Engineer: The target is the outer-membrane lipoprotein LolB from Azonexus: MKNRLAGGLTAILLLAGCAQLPAPPPTTARDAIGDFTVDGRFALKITAIDGRAENSGGRLSWTHANGGDRVLLANPLGIGIAEIDAGPGRASLRTSDGKTWVGDDADRLLAEVTGQPLPVSRLPAWLLGRPAAGGQLGRDAQGRPAHLSEAGWQIDYAYADDNPDALPTRLTAQGERIELRLRLETWKTLP

The starting design is an 88-residue minibinder: MEGLSKEEKIELIKFKLEIVDIPYQAVNKKASKVWYEEDVLEDAVEKTGTGKKELKIVRAIKKALLKEARFYYNQLEYLDSKLEELEQ

This is the structural model for those sequences.
């Protein structure tokens, strides 16, 4: 039983001014996940203003743990090409030639260095089907994230089976000029 | 590299690295584009059952490109090891 009225006898008055909605209890194991590692493949399409598209792809490993993120990217051979580390107020990018860039915001650092305005800060939440305020989540027949819209991005999910606790095997994030497609091959989670 | 000084050997290996890196990068770029095409076809096969023959062809092309990229990578790795020996 959850008590959200701790704080006194004026709870009825407070409903009008500052309603604190408790986080719903986890309804699936997915909702309880705090930390994860996912390994897989990425595919990226970037469309220029003139309509020309450039396609790329490779492998990735994403670790989301202890309030931070580490993303390892590799070329199609599996040879590492970049590492992104991000946390509160700090970010770094290291390439395979040993060069390092440092900043205070992962999304801005990545955009400045690579020219790719990918929202790296939001992807961990999207991987778990968790919209920000103002975002909208649609669910499939099993109650799992199926579609998420947020800040001009559209995210679509696919699953290998009908298990309501399944994690996605595919994620497609569509922005205005960027399509990111993920194959999420191996998950490790806590819990 | 008989008859070359240490410094001349280093310069020759650096030049060979630059030359081999060109086709290595080109083949990897093609493999990266084929990787995107493969992903789109895999999605289509899963959702609609269409594109199975095209997927088979794209996978064969990807396999050939990766084999060629591995060949150049092995040459680069060998040259890097020789350079490291000379610079130590």
């Amino acid at each position: 039983m959850k008590n959200r009225l701790a704080g006194g006898l004026t709870a009825i008055l407070l409903l009008a001014g500052c309603a604190q909605l408790p986080a719903p209890p986890p309804t699936t194991a997915r909702d309880a996940i705090g930390d994860f590692t996912v390994d897989g493949r990425f595919a990226l399409k970037i469309t220029a203003i003139d309509g020309r598209a450039e396609n790329s792809g490779g492998r990735l490993s994403w670790t989301h743990a202890n309030g931070g993120d580490r993303v390892l990217l590799a070329n199609p051979l599996g040879i590492g090409i970049a590492e992104i580390d991000a946390g509160p107020g700090r970010a770094s990018l290291r390439t395979s030639d040993g060069k390092t860039w440092v900043g205070d915001d992962a999304d801005r650092l990545l955009a400045e260095v690579t020219g790719q305005p990918l929202p790296v800060s939001r992807l961990p939440a999207w991987l778990l089907g968790r919209p920000a305020a103002g975002g909208q989540l649609g669910r499939d027949a099993q109650g799992r994230p199926a579609h998420l819209s947020e800040a001009g991005w559209q995210i679509d999910y696919a699953y290998a089976d009908d298990n309501p606790d399944a994690l996605p095997t595919r994620l497609t994030a569509q922005g205005e000029r960027i399509e990111l497609r993920l194959r999420l091959e191996t998950w490790k989670t806590l819990p | 590299m008989e008859g070359l000084s240490k410094e001349e050997k280093i310069e020759l290996i650096k030049f060979k690295l630059e030359i081999v890196d060109i086709p290595y990068q080109a083949v990897n770029k093609k493999a990266s584009k084929v990787w995107y095409e493969e992903d789109v076809l895999e999605d289509a096969v899963e959702k609609t059952g269409t594109g199975k023959k095209e997927l088979k062809i794209v996978r064969a092309i990807k396999k050939a490109l990766l084999k060629e990229a591995r060949f150049y990578y092995n040459q680069l790795e060998y040259l890097d090891s020789k350079l490291e020996e000379l610079e130590q």

Where does it sit?

Analyst: Binder helix 1 lies across target strands bearing Arg41, Arg170, Arg181 and Arg183, while helix 2 meets the target loop containing Pro76, Leu77 and Ile79. All structures and binding changes here are computed, not measured in the lab. Each step makes substitutions in the reference, the best binder so far.

Engineer: The first step is Asp39Ile, in helix 1. The aspartate rests on target Ala43 and forms salt bridges with Arg181 and Arg183. What happens?

Analyst: Predicted affinity increases, and this becomes the reference. Isoleucine packs against target Arg41, Phe42, Ala43, Arg181 and Arg183. Arginine has a hydrocarbon stem, so nonpolar burial here probably outweighs the lost charge pairs.

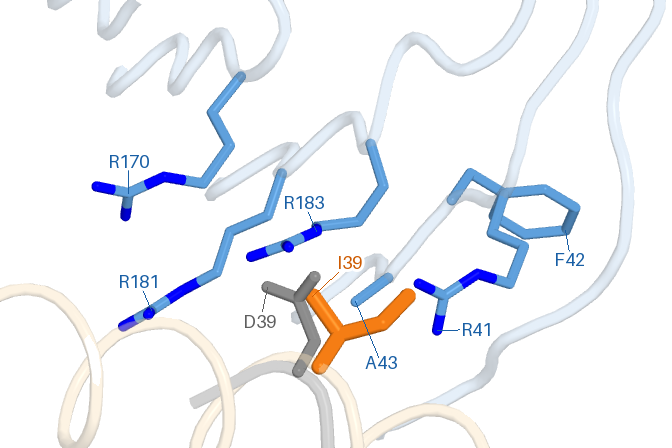
Asp39Ile, old side chain gray and new orange, with target residues including Arg41, Ala43, Arg181 and Arg183 in blue. Only one of the repeated predictions is pictured each time, with dashes for its possible hydrogen bonds; the discussion ignores those that don't recur across predictions.

Engineer: Next come Ala31Ile, Ser32Lys, Lys33Arg and Glu46Arg. On the target, Ala31 touches Pro76, Ser32 hydrogen-bonds to the Gly57 backbone, Lys33 grazes Asn55, and Glu46 pairs with Arg170 and Arg183.

Analyst: Predicted affinity decreases sharply, so the reference stays. No reliable pose emerges. Crowding at binder positions 31 and 32, or repulsion at 46, could be responsible, but the effects cannot be separated.

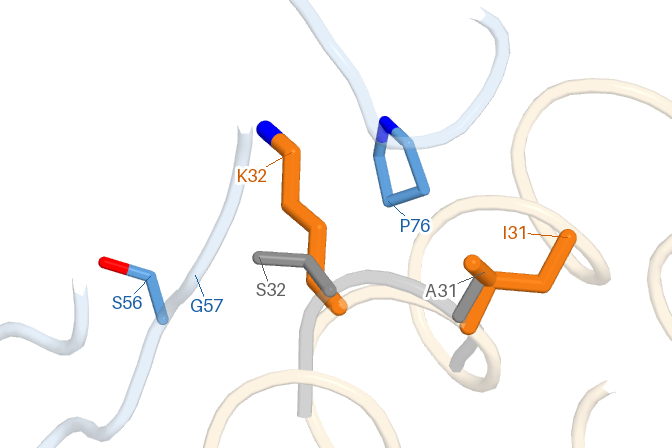
Ser32Lys and Ala31Ile overlaid on the earlier pose, beside target Ser56, Gly57 and Pro76.

Engineer: What about Asp43Ser? This helix 1 aspartate lies against target Arg170 and forms salt bridges with it, Arg181 and Arg183.

Analyst: Predicted affinity decreases, and Asp43 stays. Serine keeps only a hydrogen bond to Arg170. It is probably too short to pack there and reach the neighboring arginines.

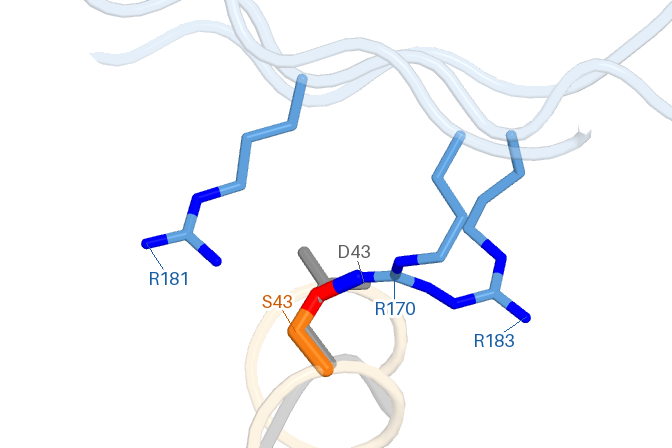
Asp43Ser with target Arg170, Arg181 and Arg183.

Engineer: Take Ser32Lys, Glu37Asp, Val40Arg and Asp43Gln together. Ser32 and Asp43 hold the contacts just described, Glu37 has no lasting partner, and Val40 leans on target Arg181.

Analyst: There is a large decrease in predicted affinity, and none is kept. The pose is too uncertain to read. Ser32Lys recurs, making it a suspect, but the binder's new Arg40 might also repel target Arg181.

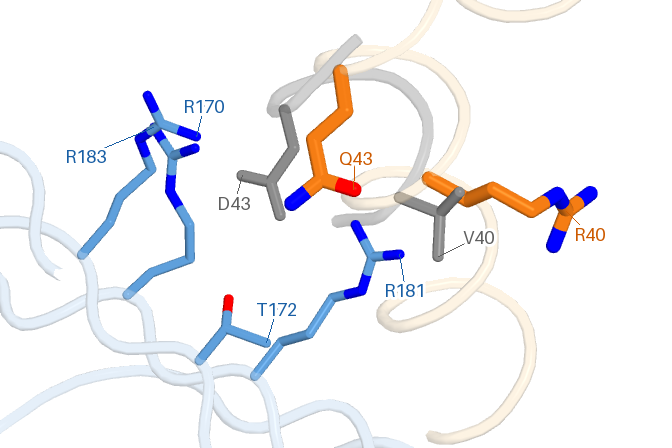
Asp43Gln and Val40Arg overlaid on the earlier pose, near target Arg170, Arg181 and Arg183.

Engineer: And Lys47Asp? That helix 1 lysine puts its positive charge close to target Arg170.

Analyst: Predicted affinity increases, giving a new reference. Aspartate forms a salt bridge with Arg170, though simply removing the repulsion may be the main benefit.

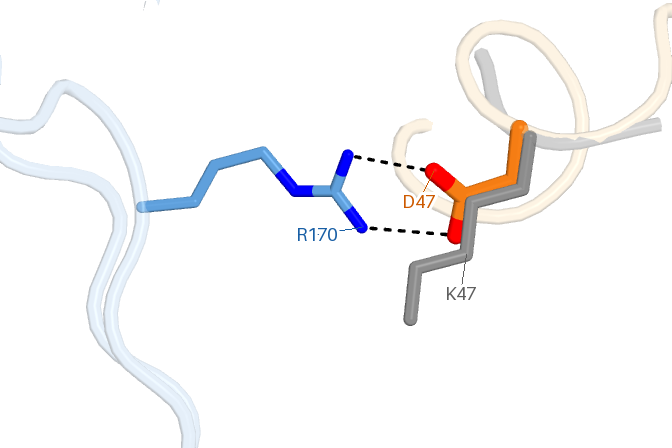
Lys47Asp with target Arg170.

Engineer: Now Glu42Met in helix 1, with Ile61Lys, Lys62Gln and Ala69Leu in helix 2. Glu42 pairs with target Arg41 and Arg183, also packing on the latter. Ile61 and Lys62 lack steady contacts, and Ala69 touches target Leu77.

Analyst: The set increases predicted affinity, and all four enter the reference. Met42 lies against target Arg183, Leu69 against Leu77, Gln62 brushes Pro76, and Lys61 has no steady partner. Elsewhere, binder Tyr24 and Asn28 gain hydrogen bonds to target Asn75, and binder Ser32 packs on Ser56. Better nonpolar packing is plausible, but no single substitution can take the credit.

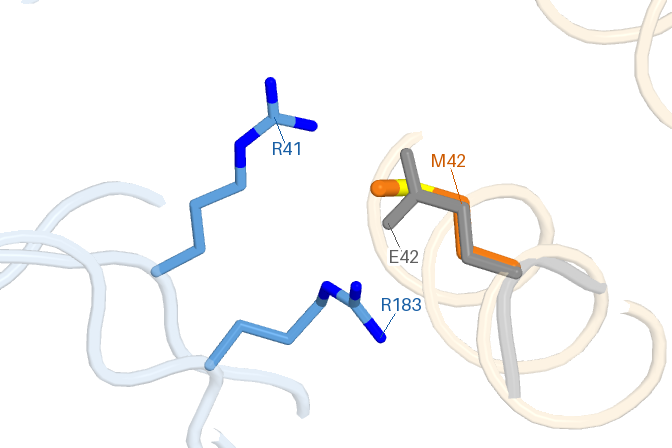
Glu42Met with target Arg41 and Arg183.

Engineer: Consider Lys29Ser, Tyr36Ala, Asp43Arg and Arg70Tyr. Lys29 skims target Glu54, Asp43 engages the arginines, and Arg70 rests on target Leu77. Tyr36 covers target Ala43, Leu44, Lys45, Asn55 and Ser56 and hydrogen-bonds to Glu179.

Analyst: Predicted affinity decreases steeply, and the set is dropped. The model finds no dependable pose. Losing the tyrosine's broad surface and placing arginine among arginines are both likely costs, though neither is isolated.

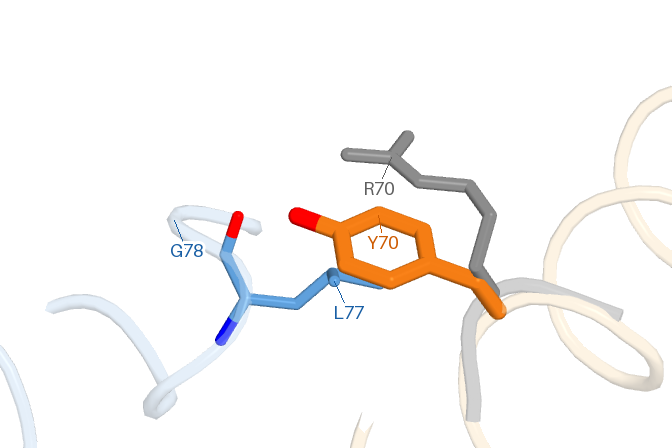
Arg70Tyr overlaid on the earlier pose, beside target Leu77 and Gly78.

Engineer: What does Arg70Val do alone, where the helix 2 arginine meets target Leu77?

Analyst: Predicted affinity is essentially unchanged, so Arg70 stays. Valine also packs on Leu77, suggesting that this contact needs hydrocarbon more than charge.

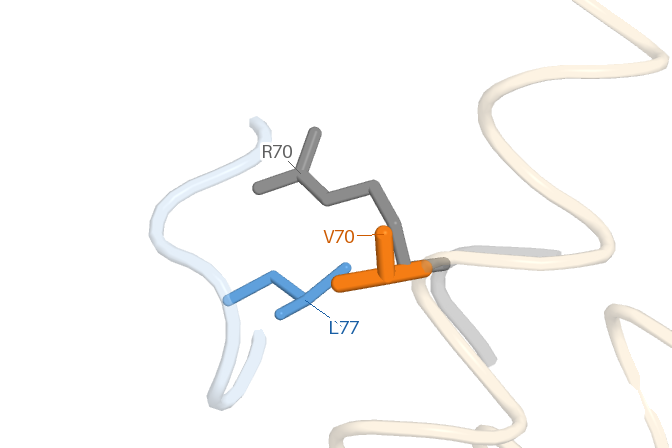
Arg70Val with target Leu77.

Engineer: Then Lys33Arg by itself, in helix 1? The lysine only grazes target Glu54 and Asn55.

Analyst: Predicted affinity holds steady, and the reference keeps lysine. Arginine gains a salt bridge with Glu54, but at the interface's edge, water probably competes for both charges.

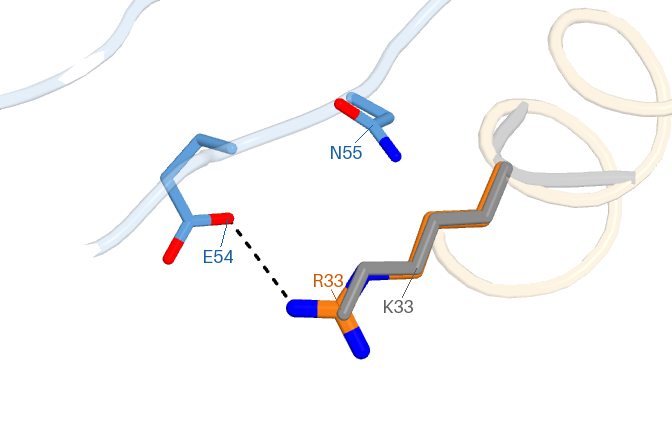
Lys33Arg with target Glu54 and Asn55.

Engineer: How about Gln62Arg, where the glutamine brushes target Pro76?

Analyst: It leaves predicted affinity about level and is not adopted. Arginine finds no steady partner. Binder Met42 gains packing on target Arg41 while binder Glu38 loses its salt bridge there, changes that may offset each other.

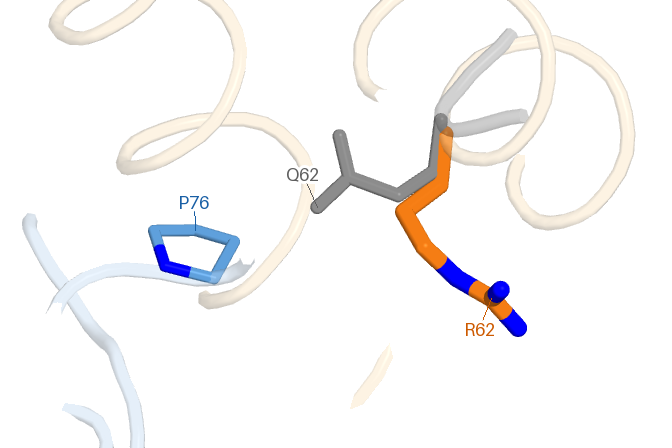
Gln62Arg with target Pro76.

Engineer: Asp47Thr replaces the aspartate paired with target Arg170. What follows?

Analyst: There is little change in predicted affinity, and Asp47 remains. Threonine hydrogen-bonds to Arg170. A neutral residue serving equally well suggests the earlier gain came mostly from removing lysine.

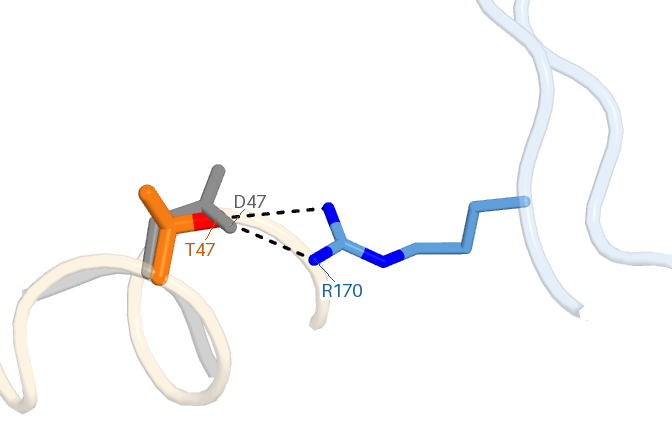
Asp47Thr with target Arg170.

Engineer: And Lys29Arg, in helix 1? The lysine makes only glancing contact with target Glu54.

Analyst: Predicted affinity hardly moves, so the reference stands. Arginine makes no lasting contact, and this position probably contributes little.

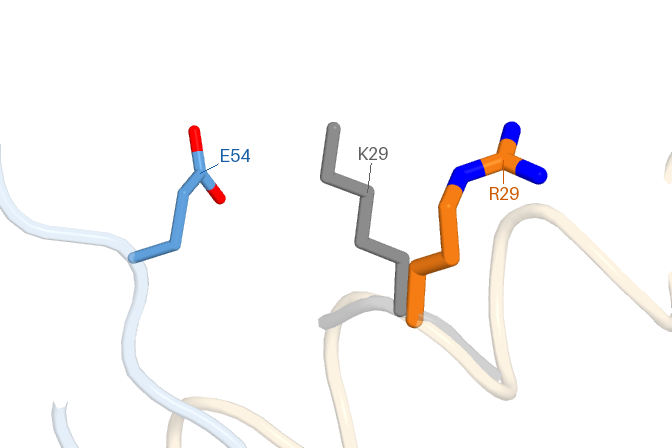
Lys29Arg with target Glu54.

Engineer: Asp47Glu lengthens the acid that pairs with target Arg170. Does that matter?

Analyst: Predicted affinity is about the same, and aspartate is retained. Glutamate keeps the salt bridge and adds packing on Arg170, while binder Ser32 loses contact with target Ser56. Exact length seems unimportant here.

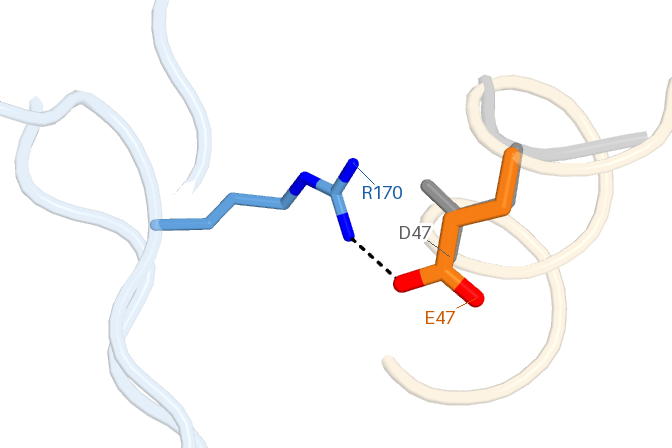
Asp47Glu with target Arg170.

Engineer: What about Val40Tyr, where valine leans on target Arg181?

Analyst: Predicted affinity shows no clear shift, so valine stays. Tyrosine packs on the same arginine, and its extra bulk apparently finds nothing more to grip.

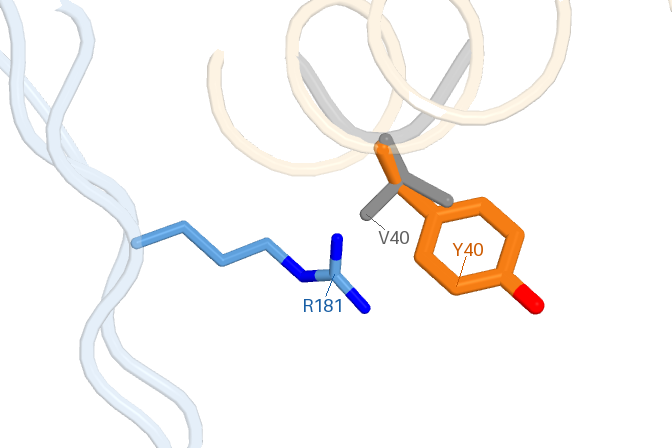
Val40Tyr with target Arg181.

Engineer: And Asp43Gln alone, replacing the aspartate that bridges target Arg170, Arg181 and Arg183?

Analyst: Predicted affinity is roughly unchanged, and Asp43 is kept. Glutamine packs on Arg170 and hydrogen-bonds to Arg181. Compared with serine, this suggests reach matters more than charge, although the reference now has Asp47 nearby, which may compensate.

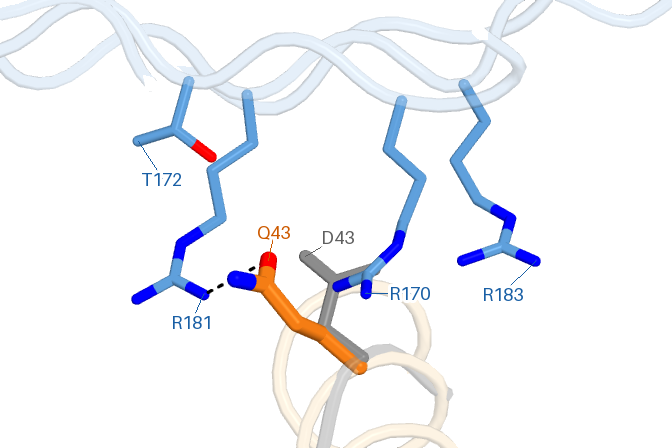
Asp43Gln with target Arg170, Arg181 and Arg183.

Engineer: Which design comes out best?

Analyst: The one carrying Asp39Ile, Glu42Met, Lys47Asp, Ile61Lys, Lys62Gln and Ala69Leu. Its modelled interface is confident, and its predicted affinity is far above the start: MEGLSKEEKIELIKFKLEIVDIPYQAVNKKASKVWYEEIVLMDAVEDTGTGKKELKIVRAKQKALLKELRFYYNQLEYLDSKLEELEQ

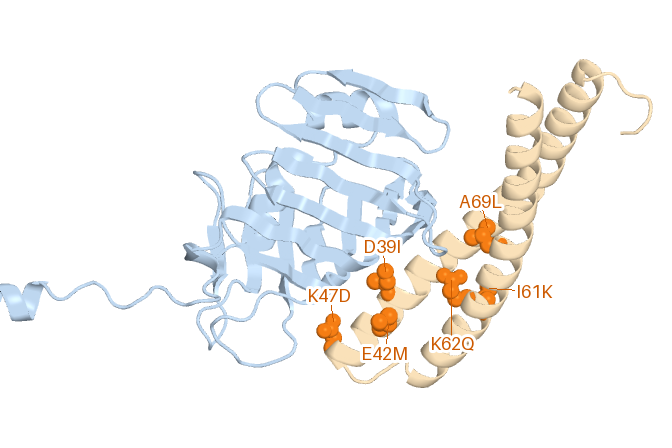
The final complex, target pale blue and binder pale orange, with side chains that differ from the start as orange spheres.

Engineer: So what does this target want from a binder?

Analyst: The predictions favor nonpolar packing against the target's arginines, with polar partners alongside. On the binder, that means isoleucine at 39, aspartate or glutamine at 43, and an acid or threonine at 47. Met42 and Leu69 suit the model but are supported only as part of a group.

Binder Trp35 and Tyr36 cover the strands, Ser32 bonds to the target backbone, and Glu38 and Glu46 pair with arginines. Leu66, Leu69, Arg70 and Tyr73 cover the target loop, while Tyr24 and Asn28 hold its Asn75. These roles rest mainly on modelled contacts. Binder positions 29, 33, 40, 62 and 70 tolerate the single substitutions tried.

The predictions disfavor lysine at 47 and serine at 43. Less certainly, since the evidence comes from combinations, they argue against bulk at 31 and 32, shrinking Tyr36, and arginine at 40, 43 or 46, facing the target's own positive charges.